# Fitting a nanobody to a glutamine amidotransferase

Charged side chains are comfortable in water, and a binder that covers them must make up for the water it displaces. That was the problem posed by this site on a glutamine amidotransferase from the Terrabacteria group, where aspartates, glutamates and lysines lay among nonpolar residues on strands and loops.

Target sequence: MKPIIGVIPLWDDEKESIWMLPDYMNVLEDNNAIPIMFPLSTDKTNLDRCYDMVDGILFTGGHDINPKLYNQEKKEVCGVQCDKRDEMESYLFKKAIKDDKPILGICRGIQLFNALLGGTLYQDLPTEHSSEIKHTMIKPYNRGIHSVDILKSTPLYKIIDVDKLSVNSYHHQAIKDLAPSLVANAISEDGLIEAISMPNKKFVMAVQWHPEFLWKNSKENNLIIAEFIKYATK

Starting binder, a nanobody of 115 residues: QVQLQESGGGLVQPGGSLRLSCAASGSDFEEYVFGWYRQPPGKQREWVATIGIGGYTSYADSVKGRFAISRDNAKNTVYLQMNDLKPEDTAVYYCNAISATSNSWGQGTQVTVSS

Modelled complex:
């Protein structure tokens, strides 16, 4: 039976609207899953009902994480937060970890997982981790612009079976201090942690790049999604 | 966790060469991705070069063709050969080591390129 994957909605501050990028949904459907979008809600009863309907959760990109979630004051260079997303995703994440429900984080998702488990973030890479590697690329996003090394003794290496992967990049924040319960799976050329896993869980992984823009033309990026769906399948 | 100690910095004229060394102590040298970073006066630390576990190398465009990173697993040492040095290469150079579970920095070595 096809697993149902709950997808965290995006928020548009200017239009005051919930929205979704199609490829977050399309990559799941092409991998034999049924994607459904969660409401943007902090009502725990409603969230529990939605949570119980899904076999896994995809944490999407979006707003910068509130620095208080990793015990820091907001710097001027930190972008805009979405408090509802922070609250909703924190709740769903904690529940999924406790229940060992499969979860995958993309972009913002890797940062959220790290922050909630006790790690920290660079609030702005240009000012805190200067590099000639561009981590905020211009369109089109369906191409690689830098590489990551895939660490051999990790779940990601087992999934994609390559030492190095060319990836896209659209982020100005990144993991600074890795949470103790997490394991780095991929390292960028300029030393950023770009993939993580949590040991002793069915599937808890996240990546800093955007496989949802690469999967049609990248076997390796599709395998990441396929593996997530595999562990969400009953 | 690995402990890192850089050496080999100094004063050199433009066009000269230096070789930086990063001695690593602790376990599992072969499990680390190593990098060199530099902090120019009054600026943030910036990436220079990386060498992966399998020996693959990457360089910032500003140093490509002039600098070479290497590793000697038998000596637990990473090197940065710096050729055709320019005044803009003046910085404190830091060694970095990242594994699946740790991220370590050295204390740095000063490189000064002046006429």
């Amino acid at each position: 039976m096809k697993p149902i994957i709950g997808v965290i909605p995006l928020w548009d501050d200017e239009k005051e609207s919930i929205w979704m990028l199609p490829d977050y949904m399309n990559v799941l459907e092409d991998n034999n899953a049924i994607p459904i979008m969660f409401p943007l809600s902090t009502d725990k009863t409603n969230l529990d009902r939605c949570y119980d309907m899904v076999d896994g959760i995809l944490f999407t990109g979006g707003h910068d994480i509130n620095p208080k979630l990793y015990n820091q004051e907001k710097k001027e260079v930190c972008g805009v937060q979405c408090d509802k997303r922070d609250e909703m995703e924190s709740y769903l994440f904690k529940k999924a970890i406790k229940d060992d429900k499969p979860i995958l984080g993309i972009c913002r998702g890797i940062q959220l997982f790290n922050a909630l488990l006790g790690g920290t973030l660079y609030q702005d890479l240009p000012t805190e981790h200067s590099s000639e590697i561009k981590h905020t690329m211009i369109k089109p996003y369906n191409r690689g612009i830098h590489s990551v090394d895939i660490l051999k003794s990790t779940p990601l290496y087992k999934i994609i079976d390559v030492d190095k992967l060319s990836v896209n990049s659209y982020h100005h924040q990144a993991i600074k201090d890795l949470a103790p319960s997490l394991v780095a799976n991929a390292i960028s050329e300029d030393g950023l942690i770009e993939a993580i896993s949590m040991p002793n869980k069915k599937f808890v992984m996240a990546v800093q790049w955007h496989p949802e823009f690469l999967w049609k033309n990248s076997k390796e990026n599709n395998l990441i999604i396929a593996e997530f769906i595999k562990y969400a399948t009953k | 966790q690995v402990q890192l100690q850089e050496s080999g910095g100094g004063l050199v004229q433009p066009g000269g060469s230096l070789r930086l060394s990063c001695a690593a102590s602790g376990s599992d040298f072969e499990e680390y991705v190593f990098g060199w970073y530099r902090q120019p006066p009054g600026k943030q630390r910036e990436w220079v070069a990386t060498i992966g576990i399998g020996g693959y190398t990457s360089y910032a465009d500003s140093v490509k063709g002039r600098f070479a990173i290497s590793r000697d697993n038998a000596k637990n040492t990473v090197y940065l050969q710096m050729n055709d040095l320019k005044p803009e290469d003046t910085a404190v150079y830091y060694c970095n080591a990242i594994s699946a579970t740790s991220n370590s920095w050295g204390q740095g070595t000063q490189v000064t390129v002046s006429s």

Residues were numbered sequentially along each chain, without an antibody numbering scheme. All structures were computed, and each outcome came from comparing predicted interfaces rather than from measurement. In the starting model, the nanobody met the target with its framework and two of its variable loops, CDR2 and CDR3.

## 1. Leucine in place of Ile53

The binder's Ile53, in CDR2, only grazed the target's Leu151. With leucine there, predicted binding was essentially unchanged, and the starting design was retained. The new side chain did rest against Leu151, but trading one nonpolar isomer for another apparently mattered little.

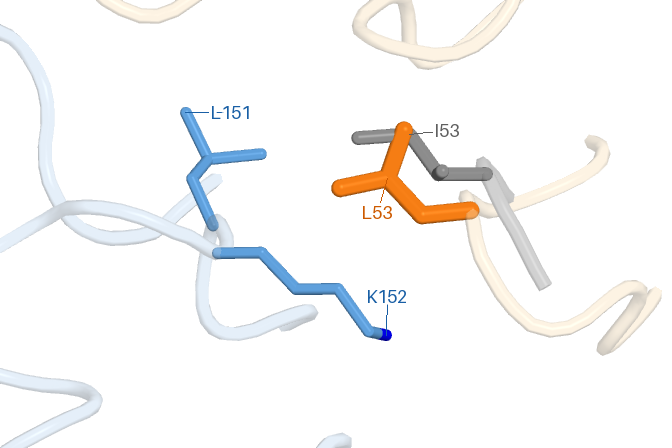
Leucine in place of Ile53 near the target's Leu151 and Lys152, with the old side chain gray, the new one orange and target residues blue. Only one of the repeated predictions is pictured each time, with dashes for its possible hydrogen bonds; the text goes by what most predictions agree on, which may be fewer bonds.

## 2. Arginine in place of Ile98

In CDR3, Ile98 lay against the target's Ile187 and Gly191. The swap to arginine improved predicted binding, making this candidate the best design so far.

Arg98 contacted the target's Ile187 and Ile193 and hydrogen-bonded to the backbone of Gly191. Arginine probably suited the spot because its hydrocarbon stem can cover nonpolar residues while its tip donates hydrogen bonds. The nanobody also shifted, losing several framework hydrogen bonds and gaining contacts that included a salt bridge from its Arg45 to the target's Asp177, so the benefit may not have been purely local.

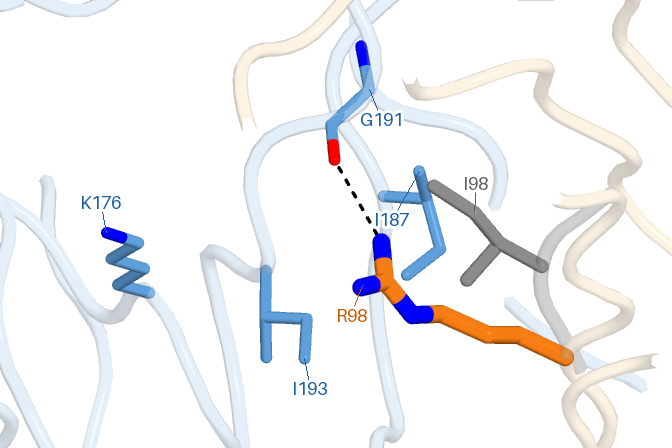
Arginine in place of Ile98, with the target's Lys176, Ile187, Gly191 and Ile193.

## 3. Arginine in place of Ser58, methionine in place of Ala100

Ser58 in CDR2 touched the target's Asp190, while Ala100 in CDR3 sat against the target's Ser153 and Thr154. Predicted binding was sharply reduced, and both swaps were dropped. The nanobody could no longer be placed reliably. Two small residues had become long ones, so crowding was plausible, but this candidate could not separate their effects.

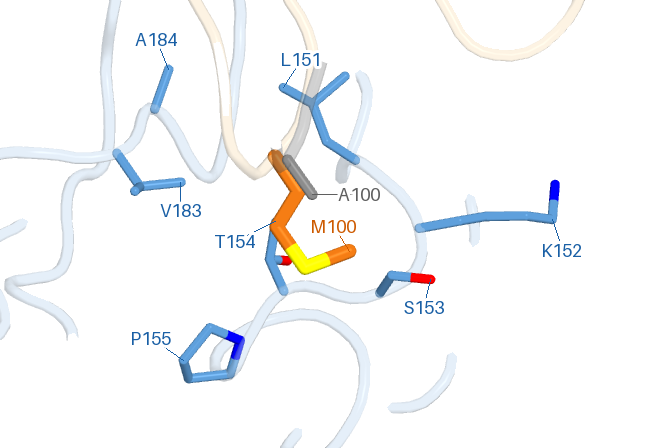
Methionine in place of Ala100, laid onto the earlier design's pose near the target's Ser153, Thr154 and Ala184.

## 4. Asparagine in place of Ser99

Ser99 of CDR3 made glancing contact with the target's Leu151, Val183 and Ala184. Asparagine greatly reduced predicted binding and was not kept. It still brushed Leu151 and Ala184, but the nanobody moved and its Arg45 lost the salt bridge to the target's Asp177. The small local change did not explain so large a loss.

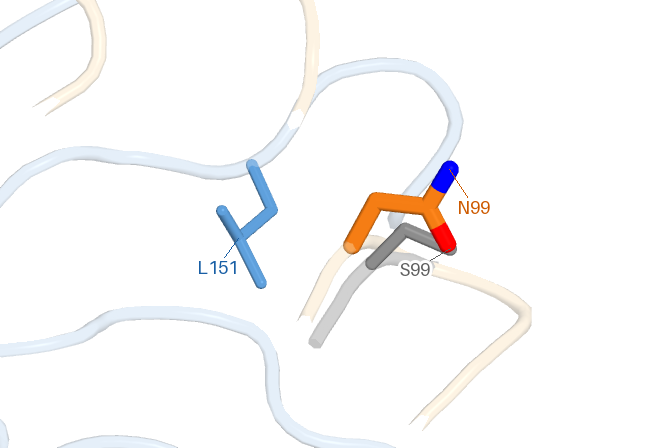
Asparagine in place of Ser99, beside the target's Leu151.

## 5. Lysine in place of Ser58

This candidate changed only the binder's Ser58, the neighbor of the target's Asp190. The result was a steep reduction in predicted binding, so serine stayed. No dependable arrangement of the complex emerged. A positive charge beside aspartate looks attractive, but both candidates with a long basic residue here fared badly, suggesting that space mattered more than charge pairing.

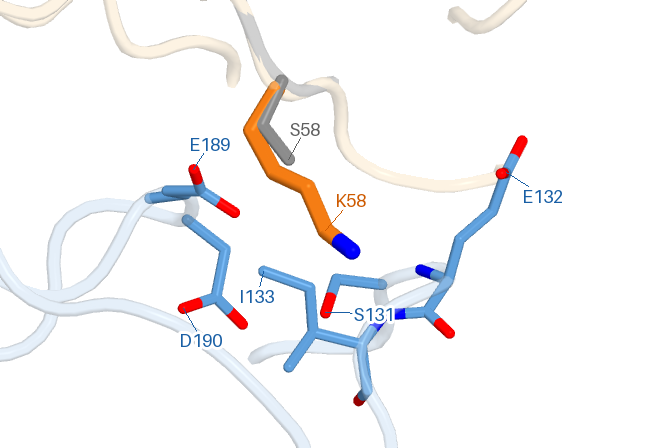
Lysine in place of Ser58, laid onto the earlier design's pose near the target's Glu132, Ile133, Glu189 and Asp190.

## 6. Leucine in place of Thr50

Thr50 in CDR2 rested on the target's Gly191 and hydrogen-bonded to its backbone. Predicted binding was far lower with leucine, and the swap was discarded. The modelled placement was too uncertain to yield contacts. Leucine is bulkier and has no hydroxyl, so it may have both prevented a close approach and forfeited the hydrogen bond.

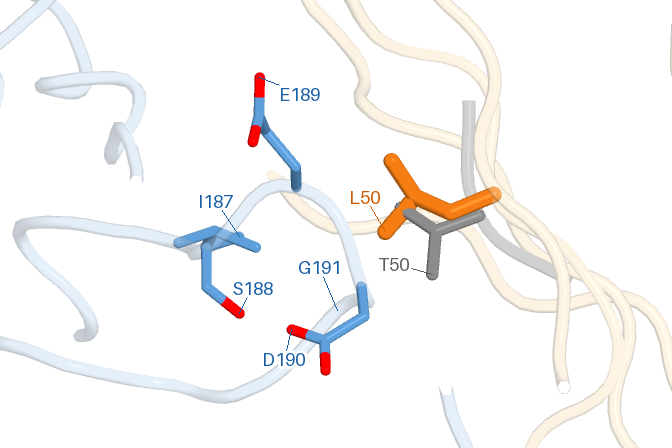
Leucine in place of Thr50, with the target's Ile187 through Gly191.

## 7. Tryptophan in place of Tyr56

The binder's Tyr56, in CDR2, leaned on the target's Glu189. Tryptophan reduced predicted binding markedly and was set aside. Its larger ring reached the target's Asp149 and Lys164 as well as Glu189, but the nanobody shifted. Some original framework hydrogen bonds returned, while other contacts vanished, including that between the binder's Val33 and the target's Ile187. Accommodating the ring probably cost more elsewhere than it gained locally.

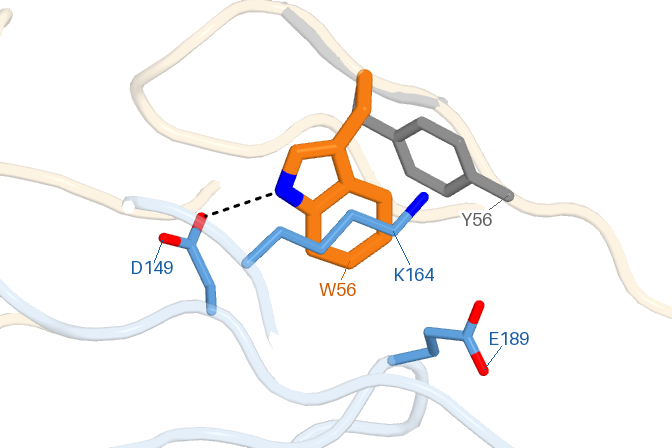
Tryptophan in place of Tyr56, with the old binder laid onto the new pose beside the target's Asp149, Lys164 and Glu189.

## 8. Leucine in place of Gly52, serine in place of Tyr56

Within CDR2, Gly52 scarcely reached the target's Asp149, and Tyr56 lay on the target's Glu189. Together the swaps strongly reduced predicted binding, leaving candidate 2 the best design so far.

Leu52 pressed against Asp149, while Ser56 only skimmed the target's Lys164. The nanobody moved, and its framework lost links to the target's Lys176 and Asp177. Added bulk or lost flexibility at position 52 could have been responsible, although the pair did not isolate either swap.

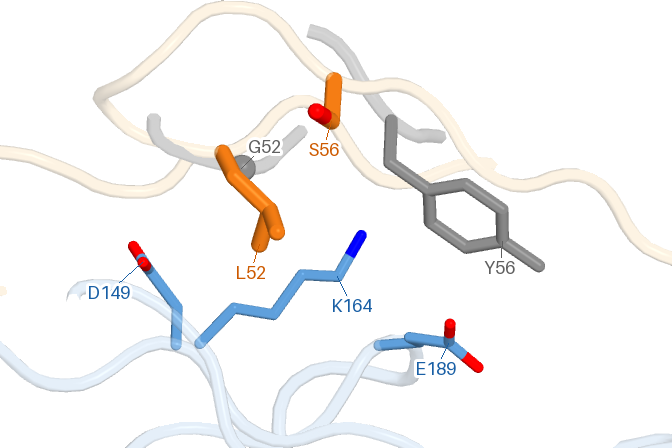
Leucine in place of Gly52 and serine in place of Tyr56, with the target's Asp149, Lys164 and Glu189.

## 9. Glutamine in place of Gly54

Gly54 in CDR2 had no consistent contact with the target. Predicted binding improved with glutamine, which joined Arg98 in the best design so far. Gln54 only lightly touched the target's Asp149 and Asp163, while the binder's Arg45 lost its salt bridge and Arg98 its hydrogen bond to the target's Gly191. These contacts offered no clear reason for the gain.

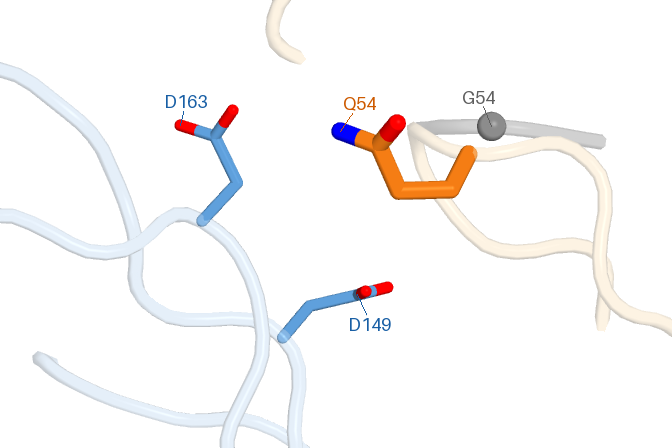
Glutamine in place of Gly54, near the target's Asp149 and Asp163.

## 10. Serine in place of Tyr56

By now the binder's Tyr56 made only faint contact with the target's Lys164 and Glu189. Serine improved predicted binding and was carried forward.

Ser56 hydrogen-bonded to Lys164 and settled against Glu189, which the binder's Thr50 and Ser58 now also touched. A hydroxyl on a shorter side chain probably let CDR2 sit closer. This cast suspicion on Leu52 in candidate 8, though that candidate also lacked Gln54.

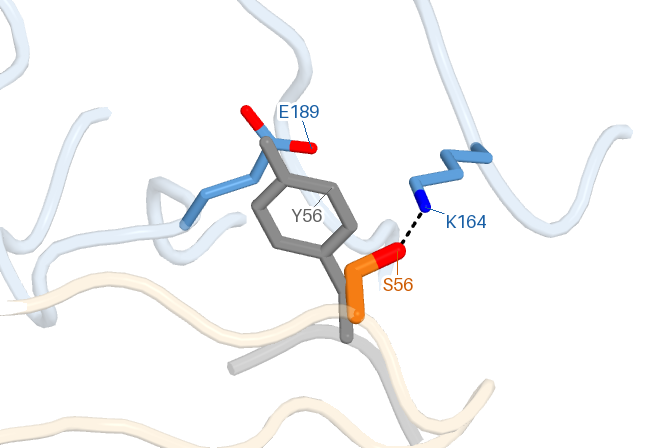
Serine in place of Tyr56, with the target's Lys164 and Glu189.

## 11. Threonine in place of Ser56, alanine in place of Ser58

The binder's Ser56 hydrogen-bonded to the target's Lys164 and touched Glu189. Its Ser58 hydrogen-bonded to the target's Glu132 and lay against Glu189 and Asp190. The pair of swaps gave improved predicted binding, and both were kept.

Thr56 preserved serine's contacts. Ala58 gave up the hydrogen bond but added contact with the target's Ile133. A little more nonpolar surface on residues that remained small may have helped, though neither swap could be credited alone.

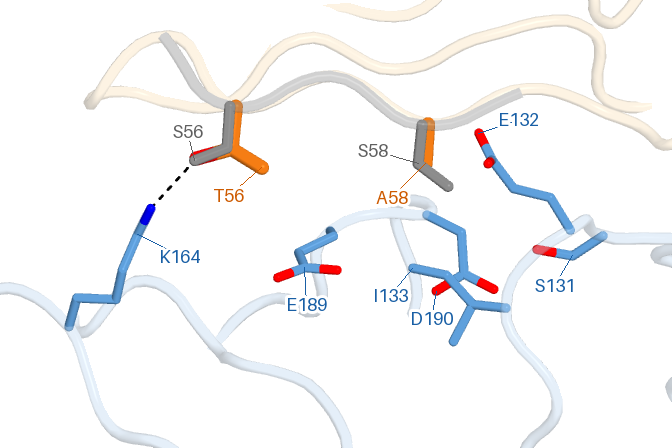
Threonine in place of Ser56 and alanine in place of Ser58, with the target's Glu132, Ile133, Lys164, Glu189 and Asp190.

## 12. Tryptophan in place of Tyr59

Tyr59 of CDR2 used its backbone to hydrogen-bond with the target's Glu132. Predicted binding was reduced by the swap, so tyrosine remained. Trp59 merely brushed the target's Ser130 through Glu132, and the binder's Asp61 lost a salt bridge to the target's Lys134 while gaining contacts with Ser130. The larger ring likely disturbed the alignment of the two backbones.

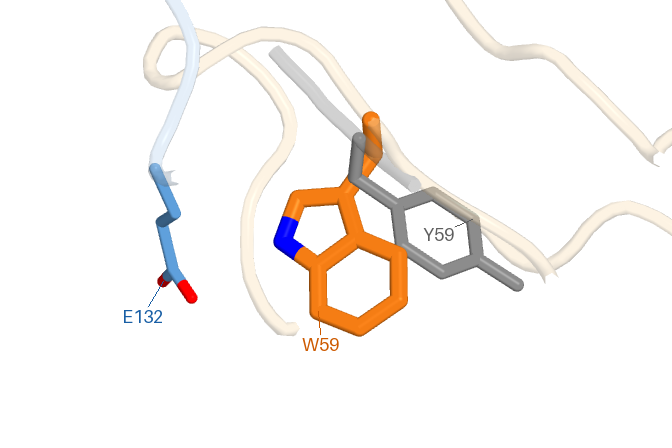
Tryptophan in place of Tyr59, beside the target's Glu132.

## 13. Tyrosine in place of Ile53, methionine in place of Thr101

The backbone of the binder's Ile53 hydrogen-bonded to the target's Asp149, and Thr101 in CDR3 rested on the target's Val183. This candidate showed a large reduction in predicted binding and was dropped.

Tyr53 touched Asp149 and hydrogen-bonded to the target's backbone at Ile150 and Asp163. Met101, however, found no lasting partner, and the binder's Ala100 lost its contacts with the target's Leu151 and Ala184. Loosening of CDR3 may have outweighed the new bonds, but either swap could have caused it.

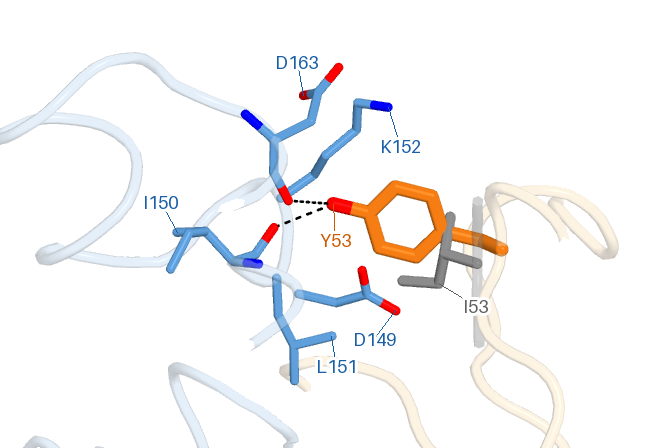
Tyrosine in place of Ile53, near the target's Asp149, Ile150 and Asp163.

## 14. Aspartate in place of Thr50

The binder's Thr50 now nestled against the target's Glu189, Asp190 and Gly191. With aspartate, predicted binding was severely reduced, and threonine was retained. The nanobody had no trustworthy placement, plausibly because the new carboxylate was repelled by that acidic loop. Since leucine also fared badly, the position seemed to favor a compact, uncharged side chain.

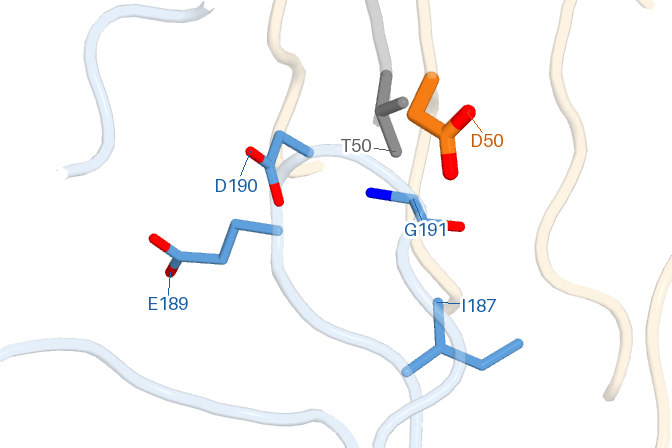
Aspartate in place of Thr50, with the target's Ile187, Glu189, Asp190 and Gly191.

## The resulting design and what the predictions favored

Candidate 11 was the best overall, with predicted binding greatly improved over the start. It carried Gln54, Thr56, Ala58 and Arg98.

Final sequence: QVQLQESGGGLVQPGGSLRLSCAASGSDFEEYVFGWYRQPPGKQREWVATIGIQGTTAYADSVKGRFAISRDNAKNTVYLQMNDLKPEDTAVYYCNARSATSNSWGQGTQVTVSS

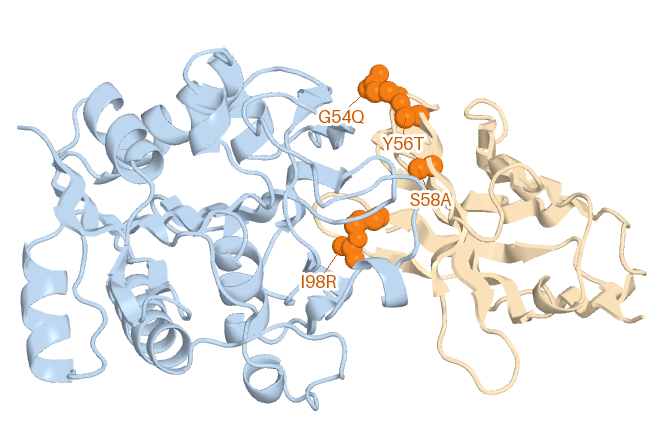
The whole final complex, with the target pale blue, the binder pale orange and side chains that differ from the start as orange spheres.

The predictions favored small, uncharged residues against the target's loop from Glu189 to Gly191: threonine at binder position 50, alanine or serine at 58, and at 56 a short side chain with a hydroxyl for the target's Lys164. Glutamine was preferred to glycine at 54, for unclear reasons.

On the target's nonpolar patch, the favored design placed Arg98 across Ile187 and Ile193, Val33 on Ile187 and Thr101 on Val183. Backbone hydrogen bonds tied the binder's Ile53, Tyr59 and Ala100 to the target's Asp149, Glu132 and Ala184, respectively. The framework's Asp61 and Lys64 added salt bridges to the target's Lys134 and Glu132.

The predictions disfavored long basic residues at binder position 58, leucine or aspartate at 50, tryptophan at 56 or 59, and asparagine at 99. Overall, they favored a compact CDR2 face that preserved backbone hydrogen bonds over bulky additions that gained local contacts at the expense of others.